Designing a minibinder against a clostridial acetyltransferase

How can a small protein hold a surface that is partly greasy, partly charged and partly bare backbone? That is the problem at this site on a GCN5-related N-acetyltransferase from Clostridia. A helix mixes leucine and isoleucines with glutamate and lysine, and beside it runs an exposed stretch of backbone. A binder must cover the nonpolar groups while satisfying any polar ones it takes away from water.

The target sequence: MRIEQAENMLQRKIIAKEVLMKLPEWFGIPSSTDEYVENSGSLPMWVAYQESEAVGFLSMKKHNDYSAEIYVMGITPNYHRQGIGKMLFEYAYEWCQSNKIEYLQVKTLDDSSKDPFYAKTREFYYSMGFRPLECFKTLWDEWNPCLVMIQKVVSEDTTVRY

The starting binder, 80 residues long: QESKVIYFKIELGDLEVPVILVTPGISAKEAEERIREIAEEFLEENPDATEDELADHLAEAIESEEFNPDGEAAVEVTSR

In silico complex, binder last:
């Protein structure tokens, strides 16, 4: 298993489309999925490969000189719980450090919705060092309350304790 | 079988052609090996071929029935 940064728009779009289409429990609204795919084409993306097969990805969006966001990520179901999400995150985090990003955020479904699949997603983000910032009840829509989670990006000169 | 996304680079001499393929369950290793064979055969017959000519040849081969019985395969052209 290896992680590589995607090199072109077509590669990013095809990988995002094929991976997200296999995750209907998280990405069940076609228009929303299409938007993630289109936008991922122009965003930095890391891809997990088993040999030459793309099995997962993470797209990063830089908001300004200080802040970035995990825009979207996904792993094909057969590869879940094998540490691939952590590997993708570690490469993206290193990118944040190299680009002097200070704050990294992610948007996810708030726990008020009681969705069991997004409960696992929130657990993953907690384990990666994210903490709740604020729930925005109308950012997406009334039925999908948006929890913003955030963490500070530690500079390479700082010792990280685990 | 579910589709797979396969990405690799053909590197032959000074030529570099990235290939992305959506395949209906052919193993990633088997697909890559076959595409490398097609690329090598093309360059033996066309030793002065450019990266674009090789990319076009591979795109045609991938769209063939062997790799794309449903007509949904994609090939990335060499230049970004």
């Amino acid at each position: 298993m290896r992680i590589e940064q995607a090199e072109n728009m077509l590669q990013r779009k095809i990988i995002a489309k094929e991976v997200l289409m296999k995750l209907p429990e998280w990405f069940g609204i076609p228009s929303s999925t299409d938007e993630y795919v289109e936008n991922s084409g122009s965003l930095p993306m890391w891809v997990a490969y088993q040999e030459s097969e793309a099995v997962g990805f993470l797209s990063m969006k830089k908001h300004n000189d200080y802040s970035a966001e995990i825009y979207v990520m996904g792993i094909t179901p057969n590869y879940h719980r094998q540490g691939i999400g952590k590997m993708l995150f570690e490469y993206a985090y290193e990118w944040c450090q190299s680009n002097k990003i200070e704050y990294l955020q992610v948007k996810t479904l708030d726990d008020s919705s009681k969705d069991p699949f997004y409960a696992k997603t929130r657990e993953f983000y907690y384990s990666m060092g994210f903490r709740p910032l604020e729930c925005f009840k109308t950012l997406w829509d009334e039925w999908n309350p948006c929890l913003v989670m955030i963490q500070k990006v530690v500079s390479e000169d700082t010792t990280v304790r685990y | 079988q579910e589709s797979k996304v396969i990405y690799f680079k053909i590197e032959l001499g000074d030529l570099e052609v990235p290939v992305i393929l959506v395949t209906p369950g052919i193993s990633a290793k088997e697909a890559e090996e076959r595409i490398r064979e097609i690329a090598e055969e093309f360059l033996e017959e066309n030793p002065d071929a450019t990266e674009d000519e090789l990319a076009d040849h591979l795109a045609e081969a991938i769209e063939s029935e062997e790799f794309n019985p449903d007509g949904e395969a994609a090939v990335e052209v060499t230049s970004r």

Nothing here is measured: the structures are computed, and each change in binding reflects how a structure-predicting model rates that variant's interface.

At the outset, the binder's first strand pairs with the target backbone, binder V5 with target A54 and binder Y7 with target S52. Its second strand rests against the target helix, and its own first helix reaches target S52. Mutations always refer to the binder, and each design is made from the running best and compared with it.

Design 1. What follows from S3→N in the opening loop together with Y7→F in the first strand? Prediction: binding is essentially unchanged, and the starting design remains the running best. Binder S3 hydrogen-bonds to target E18 and, through backbone, to target K22, whereas N3 keeps only the latter bond here. Binder F7, like the tyrosine, lies against target Q11 and Y49 and pairs with S52. The hydroxyl seems dispensable in this pose.

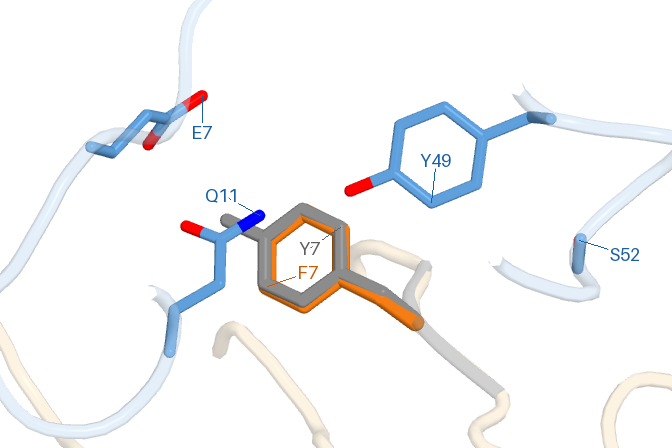
Binder Y7→F beside target E7, Q11, Y49 and S52, with the old side chain gray, the new one orange and target residues blue. Dashes in these pictures mark polar contacts in a single prediction; only those that persist from model to model count as bonds in the text.

Design 2. Suppose Y7→F comes instead with P18→S in the second strand? Prediction: the effect on binding is neutral, and neither mutation is kept. The ring again preserves its contacts, and neither proline nor serine at binder position 18 steadily touches the target. Elsewhere, binder S3 and E32 lose their hydrogen bonds to target E18 and S52, binder V5 leaves target I14, and binder E16 approaches the like-charged target E7. These changes look unfavorable, so the contacts do not explain the even result.

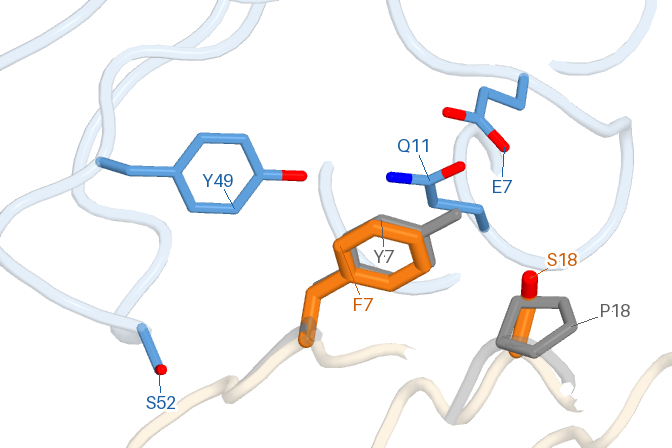
Binder Y7→F and P18→S, shown with target E7, Q11, Y49 and S52.

Design 3. How does the second strand respond to I20→F and V22→G? Prediction: binding is far weaker, and the pair is dropped. Binder I20 normally sits against target Q11 and I14, and binder V22 against target E18. The variant has no reliable pose, so its contacts are unknown. A rigid ring may crowd the helix, while glycine removes a side chain and tends to loosen a strand. Either could be responsible.

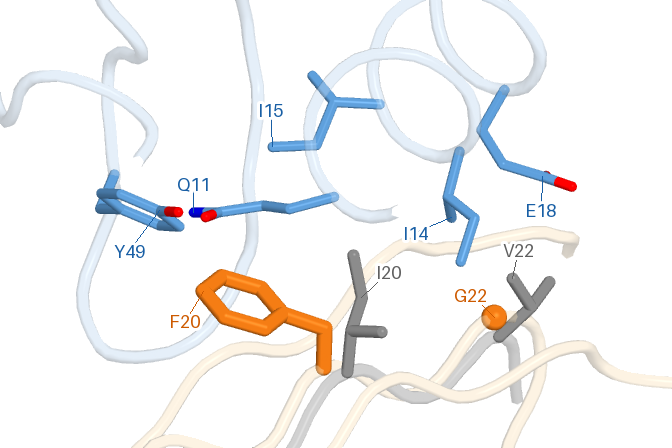
Binder I20→F and V22→G near target Q11, I14, I15 and E18.

Design 4. What about I6→H in the first strand with V22→Y in the second? Prediction: the pair greatly destabilizes the modelled complex and is discarded. Binder I6 had touched target S52, and binder V22 target E18, but the variant cannot be placed with confidence. Both mutations replace a branched aliphatic side chain that suits a strand with a more polar ring. Position 22 may need a medium-sized residue, although neither of its substitutions is tested alone.

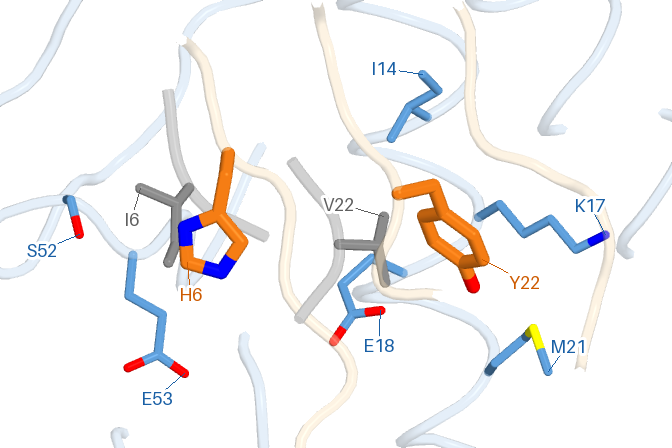
Binder I6→H and V22→Y with target I14, E18, M21, S52 and E53.

Design 5. What does K29→R do in the binder's first helix? Prediction: binding holds level, so the starting design is still the running best. The lysine has no steady partner, while the arginine forms a salt bridge with target E51. A new ion pair need not be a net gain, since both charges are already well served by water and a long side chain must give up freedom to hold the contact.

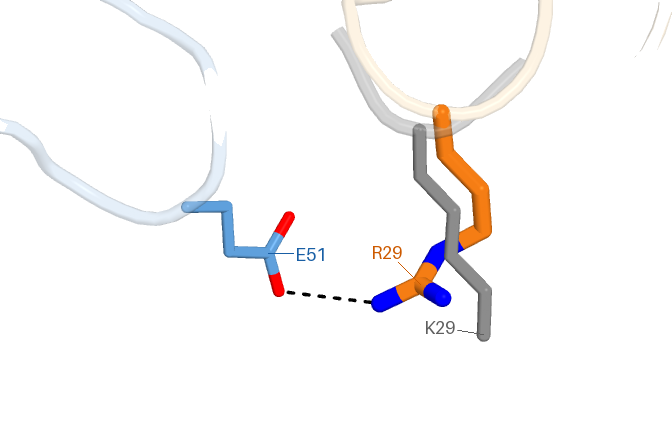
Binder K29→R beside target E51.

Design 6. And if the opening loop receives both Q1→N and S3→N? Prediction: the pair is expected to boost binding, and this becomes the running best. Binder Q1 has no steady contact, but in a shifted pose the shorter N1 settles against target K22. Binder N3 keeps both of the serine's hydrogen bonds, to target E18 and K22. Small amides plausibly suit this charged end of the helix, though the gain cannot be assigned to one mutation.

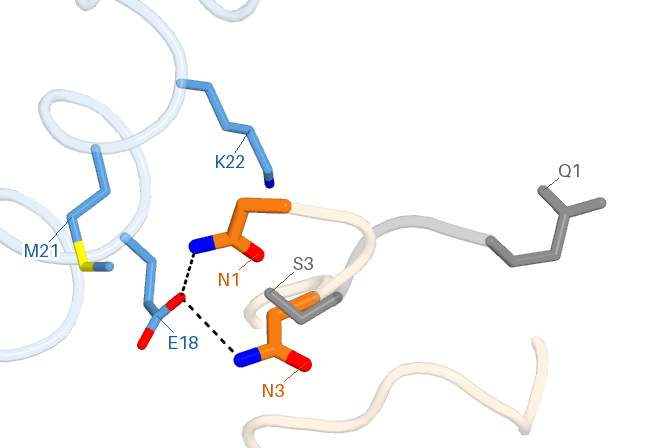
Binder Q1→N and S3→N with target E18, M21 and K22.

Design 7. What happens when the first helix takes A28→M and E32→L? Prediction: binding is much weaker, and design 6 stays the running best. Binder A28 fits against target S52, and binder E32 hydrogen-bonds to that same serine. No dependable pose emerges for the variant. Methionine may need more room than the alanine's place offers, and leucine's side chain cannot accept a hydrogen bond, but the two effects are not separated.

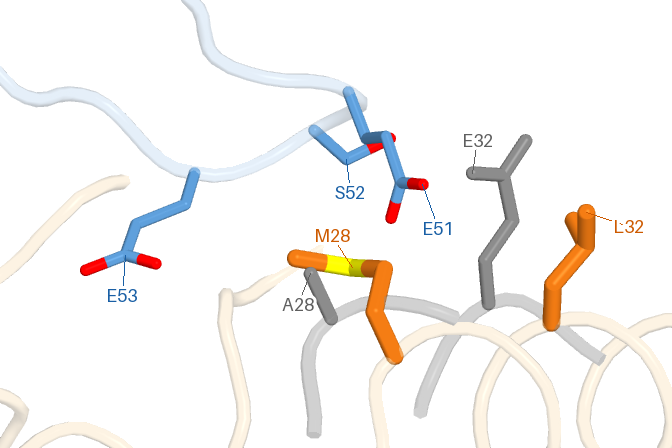
Binder A28→M and E32→L, overlaid on the earlier pose, near target E51, S52 and E53.

Design 8. How does T78→Y in the third strand fare? Prediction: there is no appreciable change in binding, and threonine stays. Binder T78 touches target L10, whereas the tyrosine lies against target N8 and hydrogen-bonds to it. As the pose moves, binder Y7 loses a hydrogen bond it has in the running best to target E7, and binder E16 nears that same negative charge. Gains and losses may simply cancel.

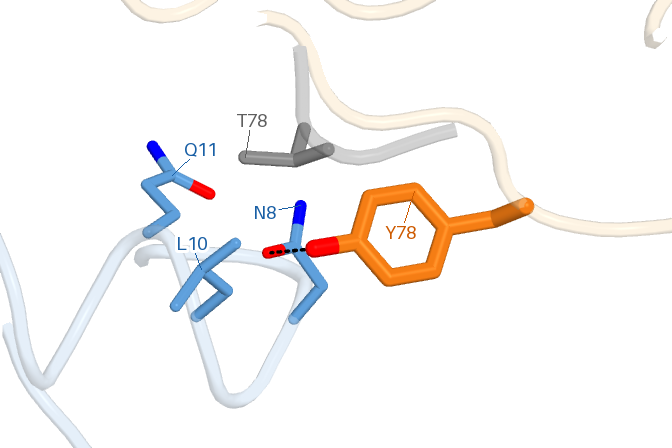
Binder T78→Y with target N8, L10 and Q11, the old binder overlaid on the new pose.

Design 9. What comes of I20→R in the second strand with E32→K in the first helix? Prediction: the effect on binding is strongly negative, and both are set aside. Binder I20 had covered target Q11 and I14, and binder E32 had bonded to target S52. The new pose is too uncertain to read. Arginine would bring a charge against a largely nonpolar patch, and lysine turns a hydrogen-bond acceptor into a donor, so either might contribute.

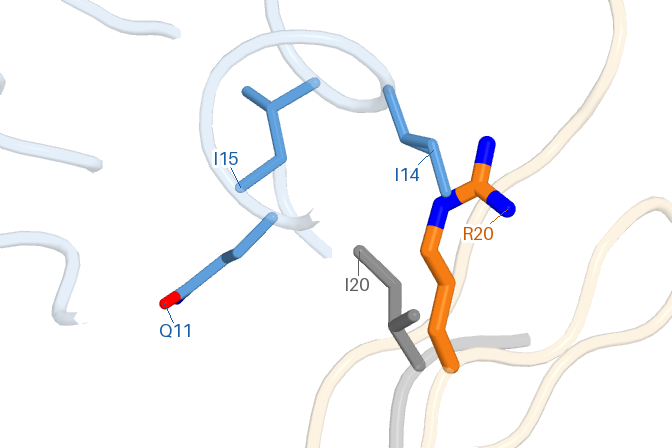
Binder I20→R, overlaid on the earlier pose, beside target Q11, I14 and I15.

Design 10. What if N1→Q restores the original first residue while K29→H alters the first helix? Prediction: binding is about the same, and design 6 remains the running best. The pose shifts, and binder Q1 gives up the asparagine's contact with target K22. Binder K29 only grazes target E51, and H29 has no steady partner. This cautions against crediting the gain in design 6 to the N1 contact alone.

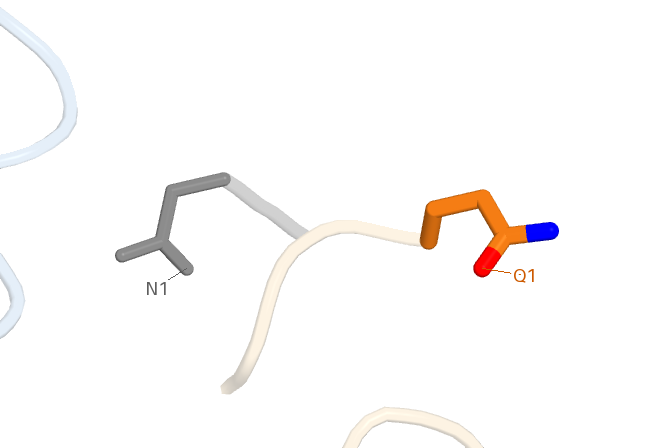
Binder N1→Q, with the old binder overlaid on the new pose and no target residue near enough to draw.

Design 11. Where do N3→T in the opening loop and A28→V in the first helix lead? Prediction: together they diminish modelled binding and are not kept. Binder T3 still bonds to target E18 and K22, and binder V28 still meets target S52, so the contacts do not account for the loss. The pose does move. Valine branches close to the backbone and suits a helix less well than alanine, which makes it a suspect, though an unproven one.

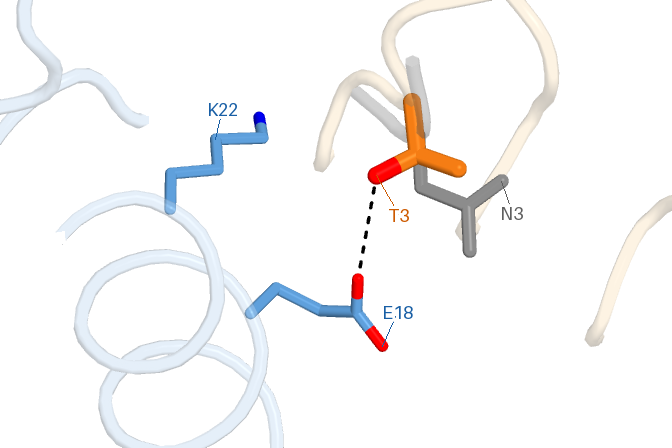
Binder N3→T beside target E18 and K22.

Design 12. What is the effect of I6→K alone in the first strand? Prediction: binding is weaker, so isoleucine stays. The lysine still touches target S52, but the pose shifts and neighboring binder V5 loses target I14. Isoleucine favors an extended backbone and may help hold the pairing strand in position. Lysine would do that less well, as might the histidine of design 4.

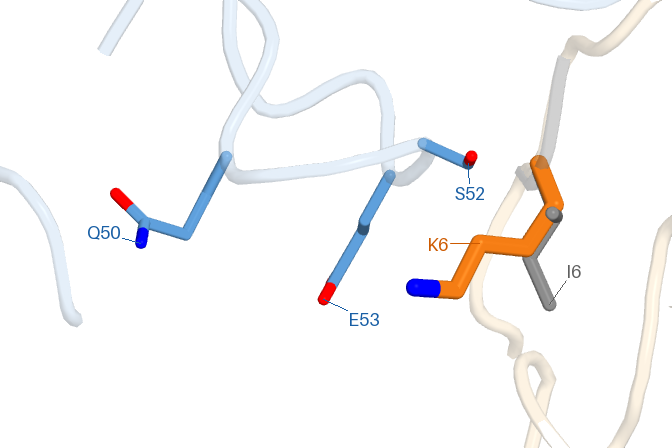
Binder I6→K near target Q50, S52 and E53.

Design 13. And one residue earlier, what does V5→M do? Prediction: this mutation is expected to destabilize the complex severely, and it is dropped. Binder V5 nestles among target I14, E18 and A54 while its backbone pairs with A54. With methionine, no trustworthy pose is found. Both side chains are nonpolar, so shape is the likely issue: the longer one may not fit while the two backbones stay close enough to bond.

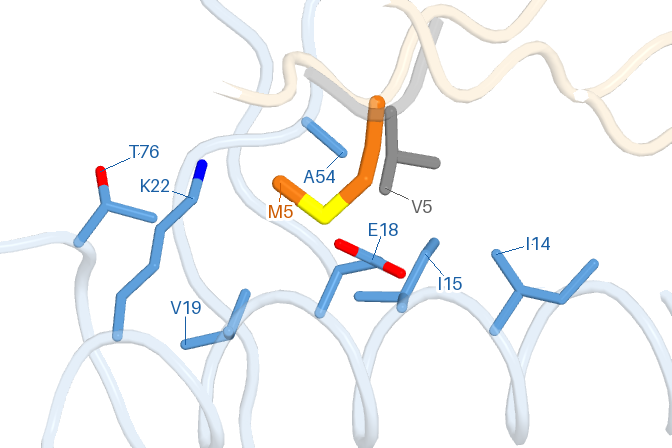
Binder V5→M among target I14, I15, E18, K22 and A54.

Design 14. What results from combining P18→S and I20→L in the second strand? Prediction: binding is stronger, giving a new running best. Binder L20 keeps target Q11 and I14 and also reaches I15, while binder S18 just brushes target E7, where the proline had no steady contact. In the shifted pose, binder A74 meets target L10 and Q11, and binder Y7 trades packing against target Q11 for E7. Binder V5 loses target I14, and binder E32 its bond to target S52. Leucine stays aliphatic but branches farther out, which may fit the helix better. P18→S brings no gain in design 2, hinting at the leucine, but neither is tested alone.

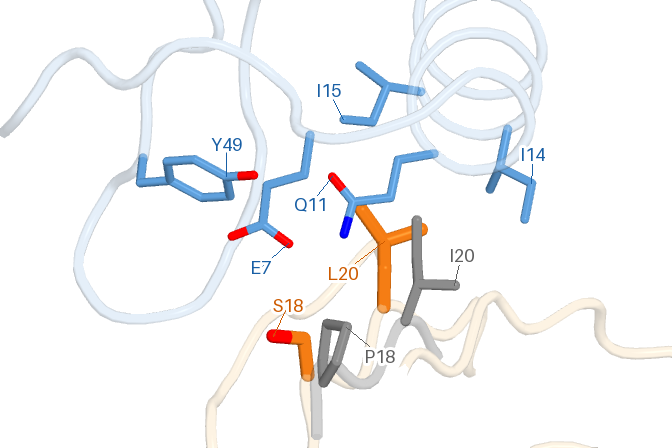
Binder P18→S and I20→L with target E7, Q11, I14, I15 and Y49.

Design 15. What does A73→D do in the loop before the third strand? Prediction: the effect on binding is positive, and this is now the running best. Binder A73 only skims target L10 and I14, while the aspartate rests against L10. Farther off, binder N1 gains a hydrogen bond to target E18, binder N3 packs against E18, and binder V5 regains target I14. Binder L20 loses target Q11 and I15, and binder Y7 its packing against target E7. Aspartate is no obvious partner for leucine, so the benefit may come indirectly, through the loop's shape and the way the binder sits.

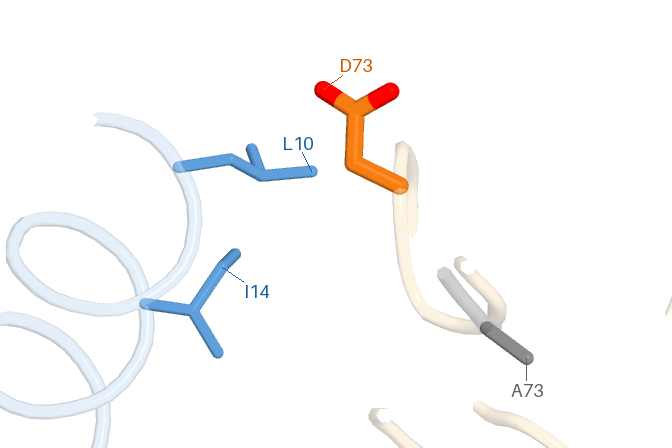
Binder A73→D with target L10 and I14, the old binder overlaid on the new pose.

Design 16. What does A28→T change in the first helix? Prediction: binding is far weaker, and alanine is retained. Binder A28 touches target S52 and E53, but threonine keeps only S52. Binder V5 loses target I15 and binder D73 loses target L10, although binder L20 recovers target Q11. This single mutation suggests a tight spot where extra bulk disturbs the wider interface, a reading that also fits the methionine and valine tried here in combination.

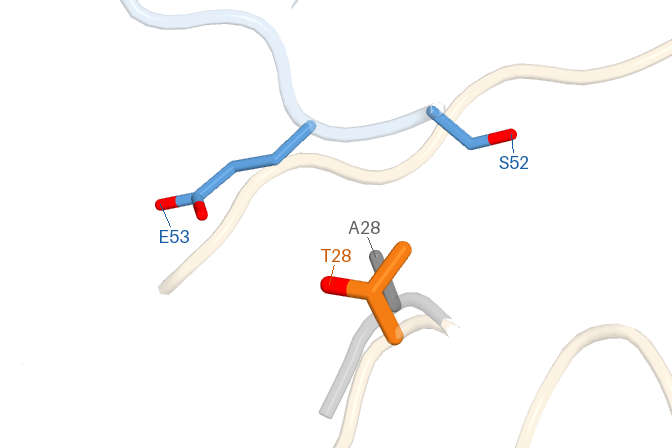
Binder A28→T beside target S52 and E53.

The best overall is design 15, which carries Q1→N, S3→N, P18→S, I20→L and A73→D. Its predicted binding is far stronger than that of the starting design, and its interface is modelled with confidence.

The final sequence: NENKVIYFKIELGDLEVSVLLVTPGISAKEAEERIREIAEEFLEENPDATEDELADHLAEAIESEEFNPDGEDAVEVTSR

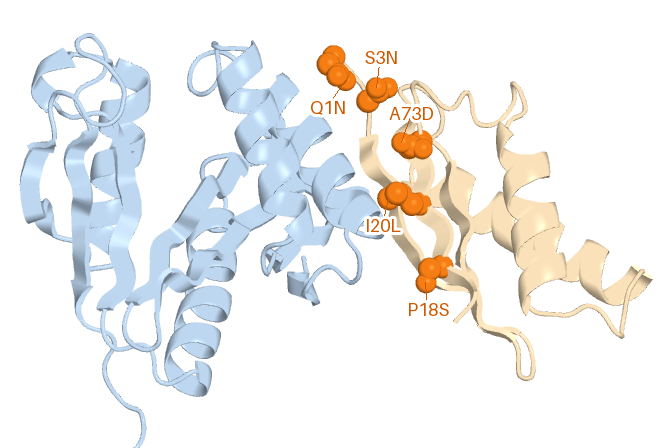
The whole final complex, with the target pale blue, the binder pale orange and the side chains that differ from the start as orange spheres.

So what does this target want from a binder? The predictions favor a first strand that pairs with the backbone of target S52 and A54. They favor a compact valine at binder position 5, against target I14, I15 and E18, and isoleucine at position 6. Position 7 takes either aromatic residue tried against target Q11 and Y49, and binder K9 offers a salt bridge to target E7.

Along the target helix, the predictions favor aliphatic side chains of moderate size: leucine at binder position 20, over target L10 and I14, and valine at 22, against target E18. Small polar residues at binder positions 1 and 3 suit the region around target E18 and K22, and aspartate is favored at binder position 73. Opposite target S52 and E53, binder position 28 is best left as alanine, with binder E32 nearby as a hydrogen-bond partner for S52.

The clearest things to avoid are methionine at binder position 5, lysine at 6 and added bulk at 28. Rings or charge at 20, glycine or tyrosine at 22, and leucine or lysine at 32 are also disfavored, though only on the evidence of paired mutations. New polar contacts from positions 29 and 78 bring no predicted gain, so the computed preference is for close fit around the paired strand over extra bonds at the rim.